# Shaping a nanobody against a Sphingobacteriaceae ester cyclase

A lone tyrosine stands out on the β-strands that form this binding site, amid a largely hydrophobic surface dotted with acidic residues. The site belongs to an ester cyclase from Sphingobacteriaceae, possibly a single domain of it, and the binder was a 123-residue nanobody (VHH). All structures and outcomes below were computed, and binding was never measured.

Target sequence: MPDLQFKIDFIVASENQVASRLIFHCTPKAEFKGIPVNGRKVLFAEHVFYKLLDDKISEVSLLIDTDAIRAQISQ

Starting nanobody: QVQLVESGGGLVQAGGSLRLSCAASGANFIVVKWTWFRQAPGKEREFVAAVYYDSDSATYLPSVKGRFTISRDNAKNTVYLQMSSLKPEDTAVYYCGGLVLIVGEPTELKKYWGQGTQVTVSS

Here is the predicted structure of the unmutated complex.
Amino acid sequence: MPDLQFKIDFIVASENQVASRLIFHCTPKAEFKGIPVNGRKVLFAEHVFYKLLDDKISEVSLLIDTDAIRAQISQ
Amino acid sequence: QVQLVESGGGLVQAGGSLRLSCAASGANFIVVKWTWFRQAPGKEREFVAAVYYDSDSATYLPSVKGRFTISRDNAKNTVYLQMSSLKPEDTAVYYCGGLVLIVGEPTELKKYWGQGTQVTVSS
């Protein structure tokens, strides 16, 4: 994405976990996560949660709000 | 890519003070945990202090608690280590470590280390 812009909604961190909610406002070129964005500017959230064990990543959970993207490009 | 660079090391007399800084640079990143380690010649690397993005609570090596203070400035992507009442046994290379979110497709969590800054405490 040539115009990657994001803002931090929140980050929580501890020795065992990192959790983030980032808000993207950007223009994917043609297709993003199977959605034909075709150069439209879209606003969406990304949630990324990590579990840590002994300072190593033991689990990753990522969710992108693709329903919000689809709603923005519907016509 | 994220690069960490320490500064503020030097030679100081016992009982003196130093302030170390570590600045992170790069694109599209967030440092979620800062850590200071140190390594004296012939010894293993030793944890000194850590602090998180969203809390001012800090963790310290027992032998430095009350003498060292870790702090960070999220807007400047910088961590500090204020060292007071320095002792010869604090002589070491001090390394800054970062647990870093690399924002992208996908966002990834990675660890980075600086090259270190020398602290020498004379009697």
């Amino acid at each position: 994405m040539p115009d990657l812009q994001f803002k931090i909604d929140f980050i929580v961190a501890s020795e065992n976990q990192v959790a983030s909610r980032l808000i993207f406002h950007c223009t994917p070129k043609a297709e993003f996560k199977g959605i034909p964005v075709n150069g439209r500017k879209v606003l969406f959230a990304e949630h990324v949660f990590y579990k840590l064990l002994d300072d190593k990543i033991s689990e990753v959970s990522l969710l992108i709000d693709t329903d919000a993207i689809r709603a923005q490009i519907s016509q | 890519q994220v690069q960490l660079v320490e500064s503020g090391g030097g030679l100081v007399q016992a009982g003196g003070s130093l302030r170390l800084s570590c600045a992170a640079s790069g694109a599209n990143f967030i440092v979620v945990k800062w850590t200071w380690f140190r390594q004296a010649p012939g010894k293993e690397r030793e944890f000194v202090a850590a602090v998180y993005y969203d809390s001012d609570s800090a963790t310290y090596l027992p032998s430095v608690k009350g003498r060292f203070t870790i702090s960070r400035d999220n807007a400047k992507n910088t961590v500090y280590l204020q060292m007071s009442s320095l002792k010869p046994e604090d002589t070491a290379v001090y390394y800054c470590g970062g647990l870093v979110l690399i924002v992208g497709e996908p966002t990834e969590l990675k660890k980075y280390w600086g090259q270190g800054t020398q602290v020498t405490v004379s009697s």

Numbering is sequential along each chain rather than by an antibody scheme, and residues belong to the nanobody unless assigned to the target. At the start, CDR1 lay against target Leu4, Phe6, Ile8, Ile11 and Val18, CDR2 followed target Ile11 to Glu15, and CDR3 stretched from target Phe24 and Phe32 past Tyr50 to Asp55. Each round was built on, and compared with, the best design so far, and its changes were kept only if it ranked higher.

## CDR3 and CDR1 on the hydrophobic face

In round 1, Leu101Gly + Lys111Asn ranked lower than the starting design. Glycine removed the CDR3 side chain that had rested on target Tyr50, while the shorter asparagine only grazed target Asp55 and lacked the lysine's hydrogen bond to its backbone. Thr107 also lost its backbone hydrogen bond to target Tyr50, suggesting a wider loosening of the loop.

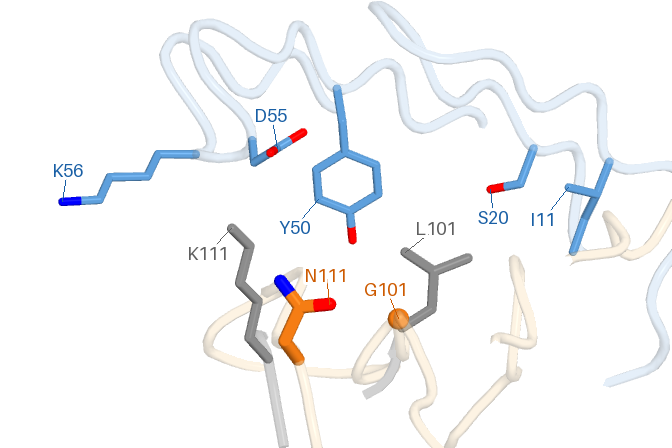
Leu101Gly and Lys111Asn near target Tyr50 and Asp55, with old side chains gray, new ones orange and target residues blue. Dashes in these pictures mark polar contacts in a single prediction; the text counts only contacts that most of the models share.

Round 2, Phe29Ile + Ile30Trp + Glu105Gln, was predicted to destabilize the complex. Ile30 had spanned target Phe6, Ile8 and Ile11, whereas tryptophan kept only Ile11 and the nanobody shifted, perhaps because the flat ring fitted poorly. Position 29 remained marginal, and position 105 exchanged target Met1 and Phe32 for Leu4.

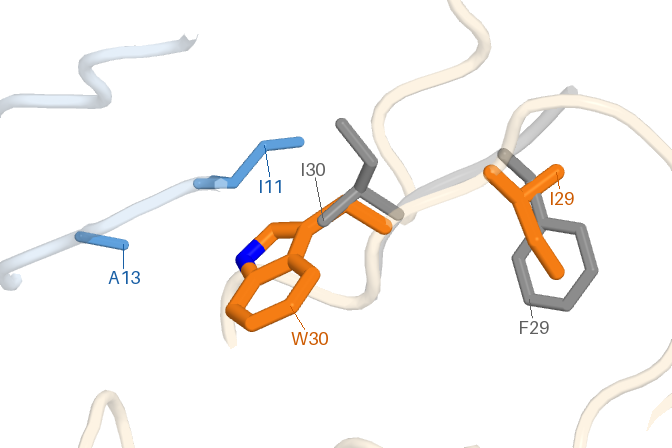
Ile30Trp and Phe29Ile near target Ile11 and Ala13, with the old binder superimposed on the new pose.

## CDR2 along the target backbone, and the loops beside it

Asp54Asn + Glu108Ser, in round 3, left the ranking about level. Asparagine lost contact with target Ile11 but preserved the hydrogen bond to the target Ala13 backbone, which evidently did not require a charge. In CDR3, position 108 only brushed target Tyr50 in either form.

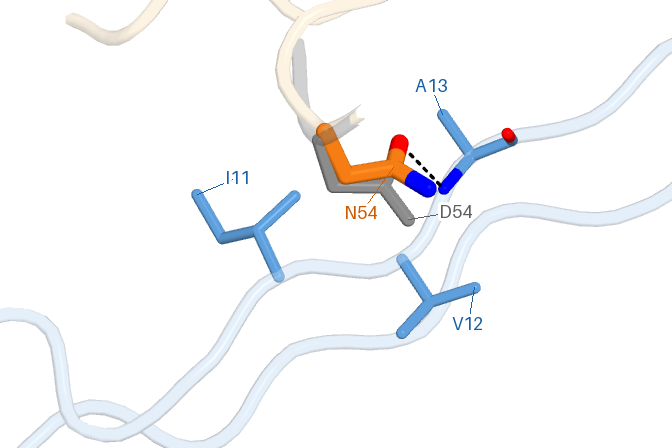
Asp54Asn beside target Ile11, Val12 and Ala13.

Round 4 introduced Lys33Arg + Asp54Ser, which was predicted to boost binding. Arginine maintained the CDR1 salt bridge to target Asp55. Serine replaced the aspartate's packing on target Ile11 and Val12 with a hydrogen bond to the Ile11 backbone, retaining the one to Ala13. Either the broader guanidinium group or the compact hydroxyl might have been responsible, and both changes were carried forward.

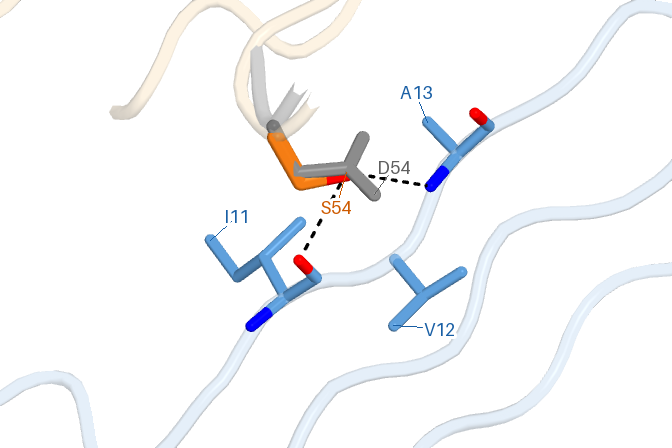
Asp54Ser beside target Ile11, Val12 and Ala13.

In round 5, Ser54Asp + Val103Pro + Glu105Gly made little difference to the ranking. Proline, similar to valine in size and also nonpolar, covered the same target Phe6, Leu22 and Phe24, while glycine gave up target Phe32. Aspartate resumed its original contacts. Its uneventful return hinted that Arg33 mattered in round 4, although the accompanying changes could have masked a cost.

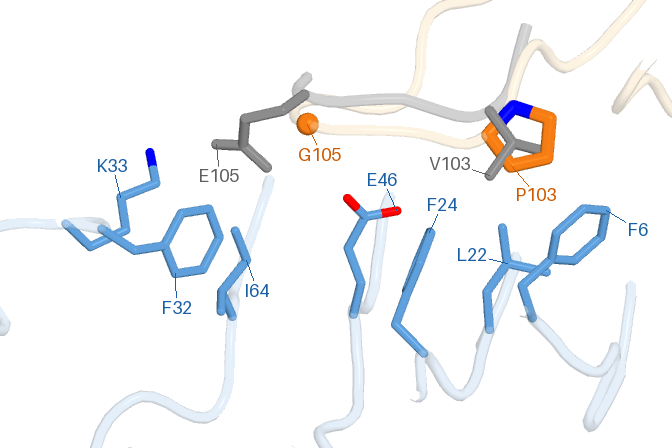
Val103Pro and Glu105Gly near target Phe6, Leu22, Phe24 and Phe32.

Asn28His + Tyr52Asp, in round 6, was expected to hurt. Histidine matched the asparagine's contacts with target Leu4 and Phe6. Asp52 retained target Ala13 but lost Ser14 and the hydrogen bond to the Glu15 backbone, and the salt bridge between Arg33 and target Asp55 disappeared. A short carboxylate was probably a poor substitute for tyrosine beside this acidic loop.

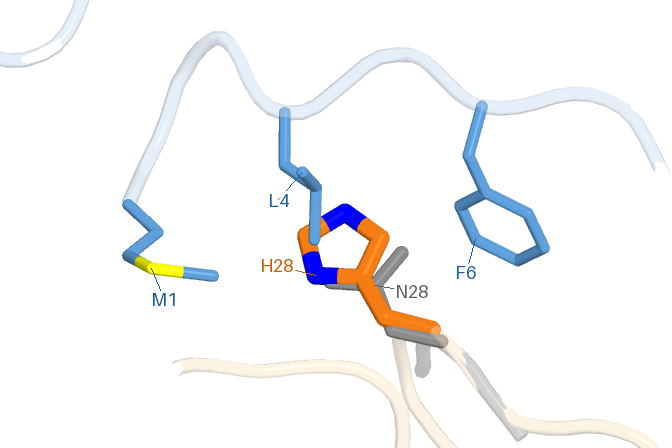
Asn28His beside target Met1, Leu4 and Phe6.

Round 7, Ser54Tyr + Leu109Ala, ranked far lower. Tyrosine traded the serine's hydrogen bonds for packing against target Ile8, Phe10 and Ile11. In CDR3, alanine still touched target Tyr50 but fell short of Ile57. The cost could have come from lost polar bonds, thinner hydrophobic packing or both.

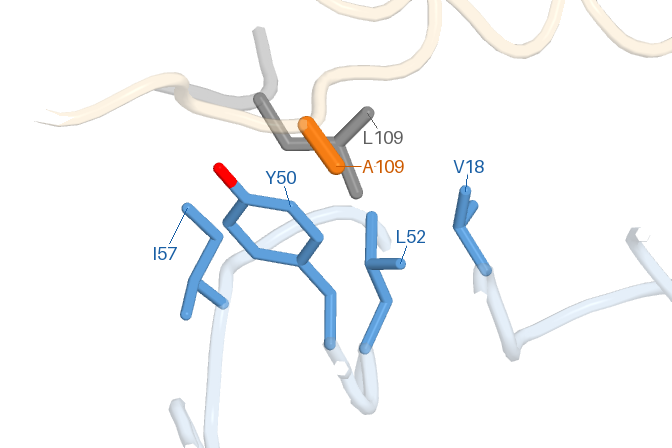
Leu109Ala among target Val18, Tyr50, Leu52 and Ile57.

## Where the loops meet, around target Ile8 and Ile11

In round 8, Ile30Gly + Tyr53Trp was predicted to diminish binding. Glycine largely vacated the patch formed by target Phe6, Ile8 and Ile11, and the nanobody moved. Tryptophan added target Phe10 to the tyrosine's contacts with Ile8 and Ile11, so the missing isoleucine seemed the likelier cause.

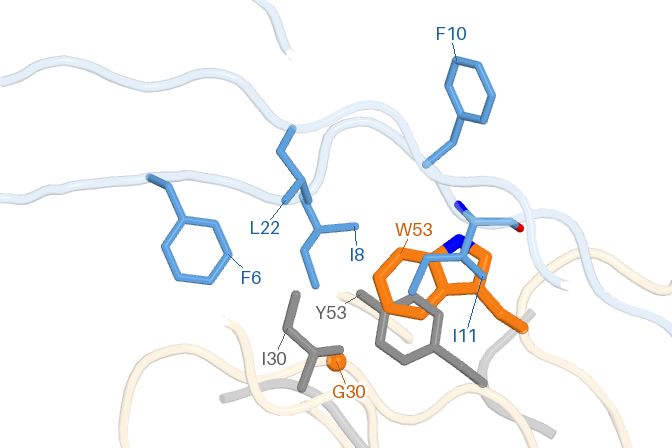
Tyr53Trp and Ile30Gly near target Phe6, Ile8, Phe10 and Ile11.

Tyr53Arg + Gly104Thr, in round 9, was predicted to destabilize the complex severely. Arginine lay against target Ile11 and Ala13 but left Ile8, and in the altered pose CDR1 lost contacts with target Leu4, Phe6 and Ile11. Position 104 hardly met the target before or after. A charge beside hydrophobic residues, or a loop deprived of glycine's flexibility, could explain the disruption.

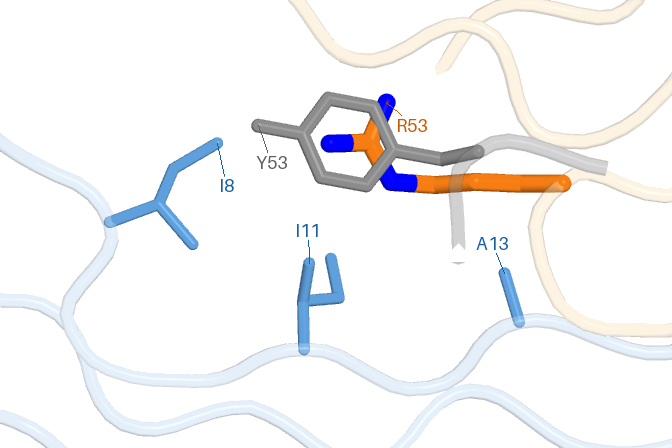
Tyr53Arg beside target Ile8, Ile11 and Ala13.

Round 10 paired Tyr53Leu + Leu109Tyr and ranked much lower. The original residues had engaged target Ile8 and Ile11, and target Tyr50 and Ile57, respectively. The variant could not be placed reliably on the target, leaving no new contacts to explain the result.

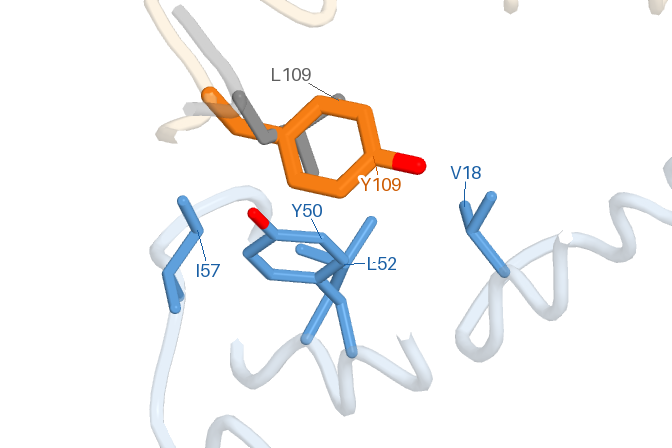
Leu109Tyr with target Val18, Tyr50, Leu52 and Ile57.

## The phenylalanine patch

In round 11, Asn28Gly + Glu105Gly was expected to be roughly neutral. Asn28 had rested on target Leu4 and Phe6, and Glu105 on target Phe32, whereas the glycines made only glancing contact. These polar side chains apparently gained little from their nonpolar surroundings.

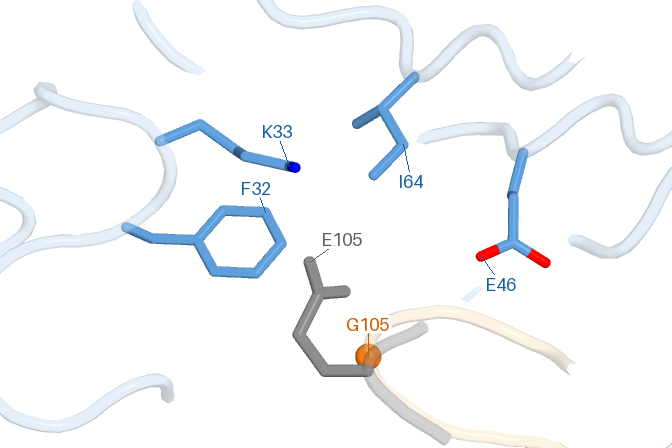
Glu105Gly near target Phe32, Lys33, Glu46 and Ile64.

Round 12, Tyr53Trp + Val103Ile, ranked about the same as the best design so far. Tryptophan preserved packing on target Ile8 and Ile11, and isoleucine held target Phe6 and Leu22 while losing Phe24. Both retained the character of the residue they replaced. This tolerance of Trp53 pointed further toward Ile30Gly as the liability in round 8.

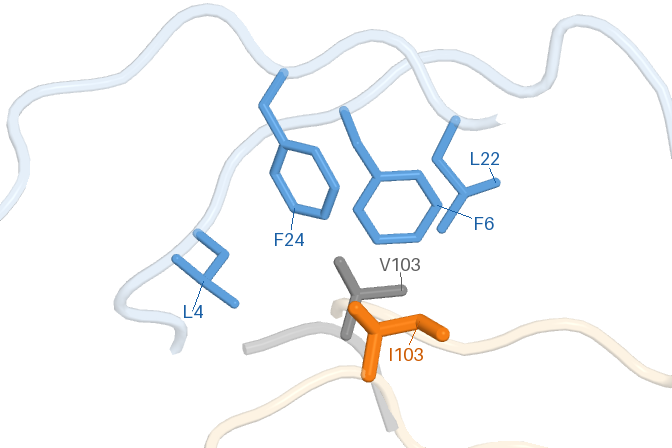
Val103Ile among target Leu4, Phe6, Leu22 and Phe24.

## The surface from target Ala13 to Ile57

Tyr52Leu + Tyr53Met, in round 13, was expected to hurt binding. Leucine still covered target Ala13 and Ser14 but lacked the hydrogen bond to the Glu15 backbone, and methionine reached target Ile11 without Ile8. Hydrophobicity alone seemed insufficient to replace this pair of CDR2 tyrosines.

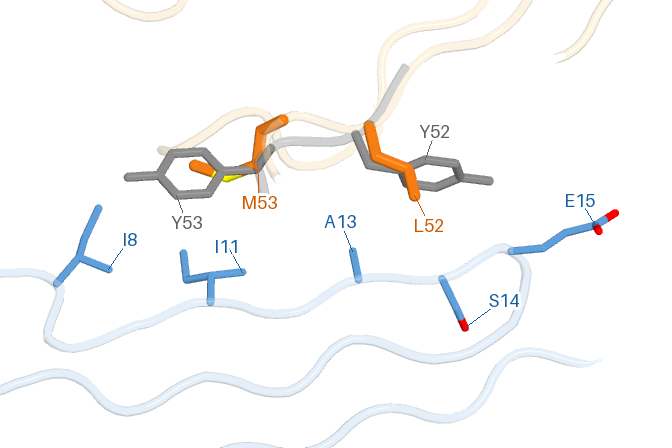
Tyr52Leu and Tyr53Met beside target Ile8, Ile11, Ala13, Ser14 and Glu15.

In round 14, Asn28Arg + Ile30Ala + Val32Phe ranked far lower. Arginine retained target Phe6 without Leu4, and alanine surrendered nearly all of the isoleucine's packing. Phenylalanine left target Ile11, kept Val18 and reached Ala13 and Leu52. The nanobody settled differently and shed CDR2 contacts, plausibly because bulk had been removed at one point in CDR1 and added at another.

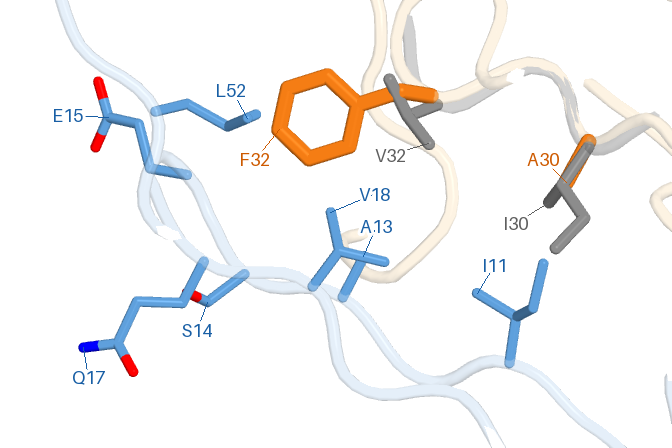
Val32Phe and Ile30Ala near target Ile11, Ala13, Val18 and Leu52, with the old binder superimposed on the new pose.

Round 15, Tyr52Met + Leu99Val + Leu109Met, was predicted to diminish binding sharply. Met52 lacked the hydrogen bond to the target Glu15 backbone, and position 99, previously marginal, now set a nonpolar group against target Asp55. Met109 kept target Ile57 but moved from Tyr50 to Leu52, while Thr107 lost its hydrogen bond to target Glu46. Several losses may have added up.

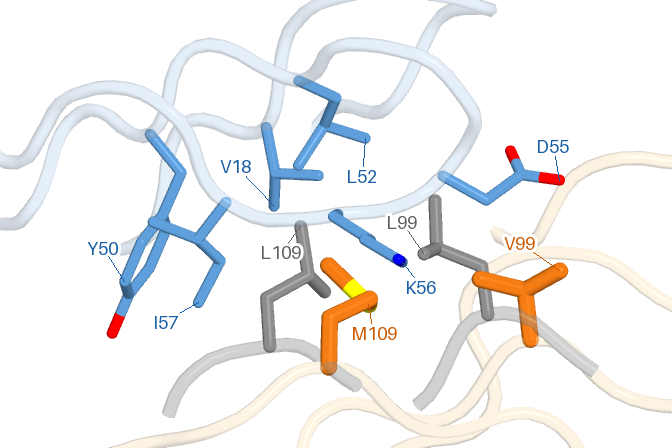
Leu109Met and Leu99Val near target Tyr50, Leu52, Asp55 and Ile57.

## The CDR3 tip and its surroundings

In round 16, Asn28Leu + Glu105Ile was predicted to stabilize the complex. Where glutamate had touched only target Phe32, isoleucine nestled among target Met1, Phe24, Phe32 and Phe44, and the Thr107 backbone gained a hydrogen bond to target Glu46. Leu28 rested on target Phe6 without Leu4. Filling the aromatic cluster with a nonpolar side chain seemed the better explanation, though it was not tested alone. Both changes were kept.

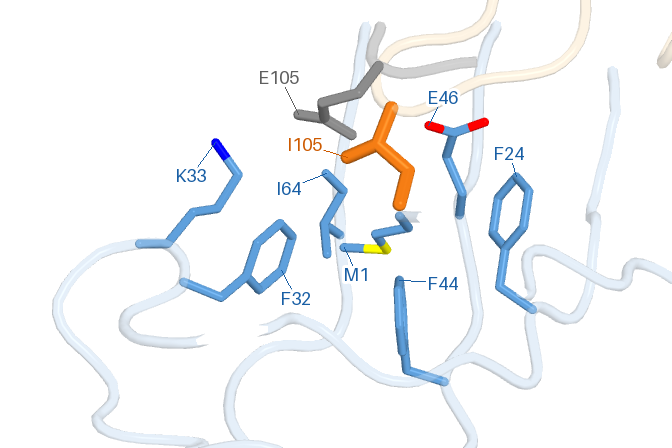
Glu105Ile among target Met1, Phe24, Phe32 and Phe44.

Leu28Val + Ile30Val + Gly104Pro, in round 17, was expected to hurt considerably. The valines retained most contacts, although position 30 no longer reached target Leu22, as it had in the best design so far. Proline lost the glycine's faint contacts, and Leu101 left target Val18. Such modest losses did not fully explain the drop; proline may have constrained CDR3 unfavorably.

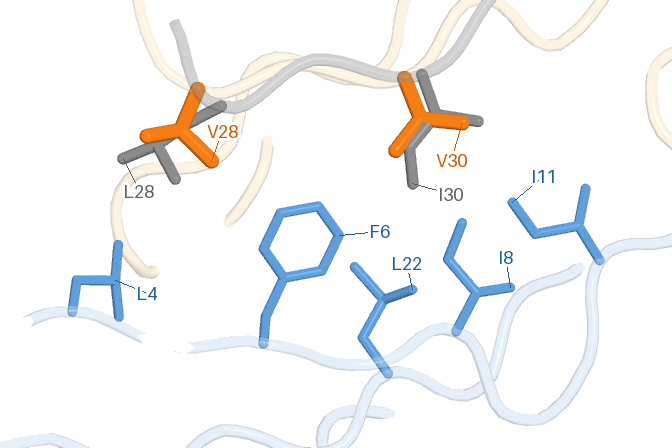
Ile30Val and Leu28Val near target Phe6, Ile8, Ile11 and Leu22.

Round 18 combined Ser54Pro + Pro106Gly + Glu108Pro and ranked higher. Pro54 packed against target Ile11 in place of the serine's hydrogen bonds. Gly106 gave up target Leu62 and formed a backbone hydrogen bond to target Glu46, while Thr107 lost its equivalent bond and gained target Val48. Position 108 still only skimmed target Tyr50. Redistributing rigidity along CDR3 may have seated the loop better, and all three changes were carried forward.

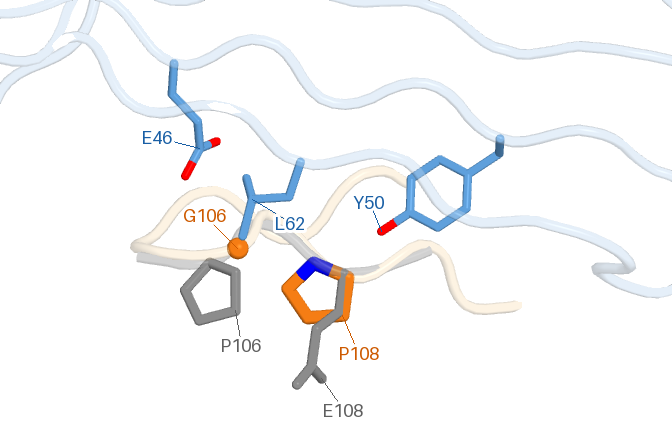
Pro106Gly and Glu108Pro near target Glu46, Tyr50 and Leu62.

In round 19, Tyr52Ala + Val103Ile + Leu109Thr was predicted to destabilize the complex greatly. No dependable pose emerged, so new contacts could not be read. Because Ile103 had been tolerated in round 12, suspicion fell on removing Tyr52 from target Ala13 to Glu15, and Leu109 from target Val18, Tyr50 and Ile57.

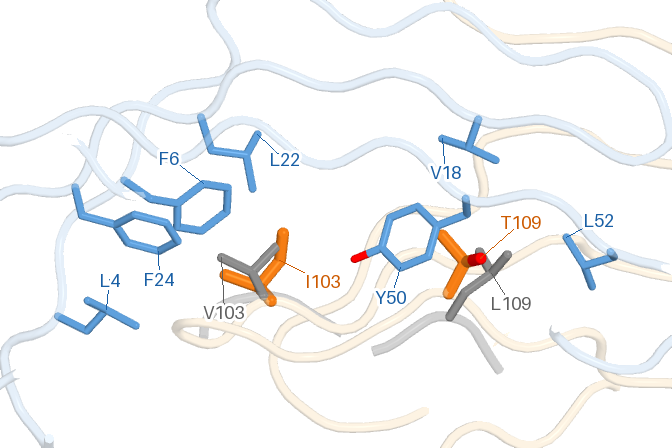
Leu109Thr and Val103Ile with target Phe6, Val18, Leu22, Phe24 and Tyr50.

## The interface as a whole

The best design overall came from round 18. It carried Asn28Leu + Lys33Arg + Asp54Pro + Glu105Ile + Pro106Gly + Glu108Pro, ranked far higher than the start and had a confidently predicted interface.

Final nanobody: QVQLVESGGGLVQAGGSLRLSCAASGALFIVVRWTWFRQAPGKEREFVAAVYYPSDSATYLPSVKGRFTISRDNAKNTVYLQMSSLKPEDTAVYYCGGLVLIVGIGTPLKKYWGQGTQVTVSS

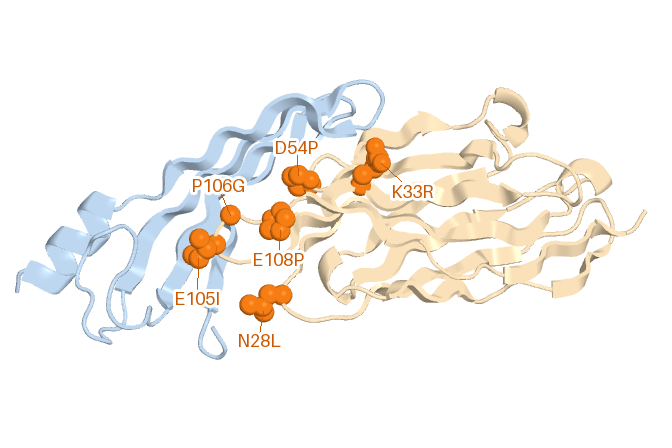
The final complex, with the target pale blue, the binder pale orange and side chains that differ from the start as orange spheres.

The predictions favored medium-sized aliphatic side chains across the hydrophobic face: Ile30 on target Phe6, Ile8 and Ile11; Val103 on target Phe6, Leu22 and Phe24; Ile105 among target Phe24, Phe32 and Phe44; and Leu109 on target Val18, Tyr50 and Ile57. Leu28, Val32 and Leu101 completed this packing. The favored polar contacts were Tyr52 to the target Glu15 backbone, Arg33 and Lys111 to target Asp55, Gly106 to target Glu46, and Thr107 to target Glu46 and Tyr50. There was latitude for tryptophan at 53, small residues or proline at 54, and proline or isoleucine at 103.

Because changes always came in groups, the cautions rest on recurring patterns. Every design that replaced Ile30 or Tyr52 ranked lower, as did those with a nonaromatic residue at 53, and every design that replaced Gly104 or Leu109 ranked far lower. The predictions thus favored preserving those side chains, giving the target's phenylalanine cluster a nonpolar partner, and keeping glycine on either side of it at the CDR3 tip.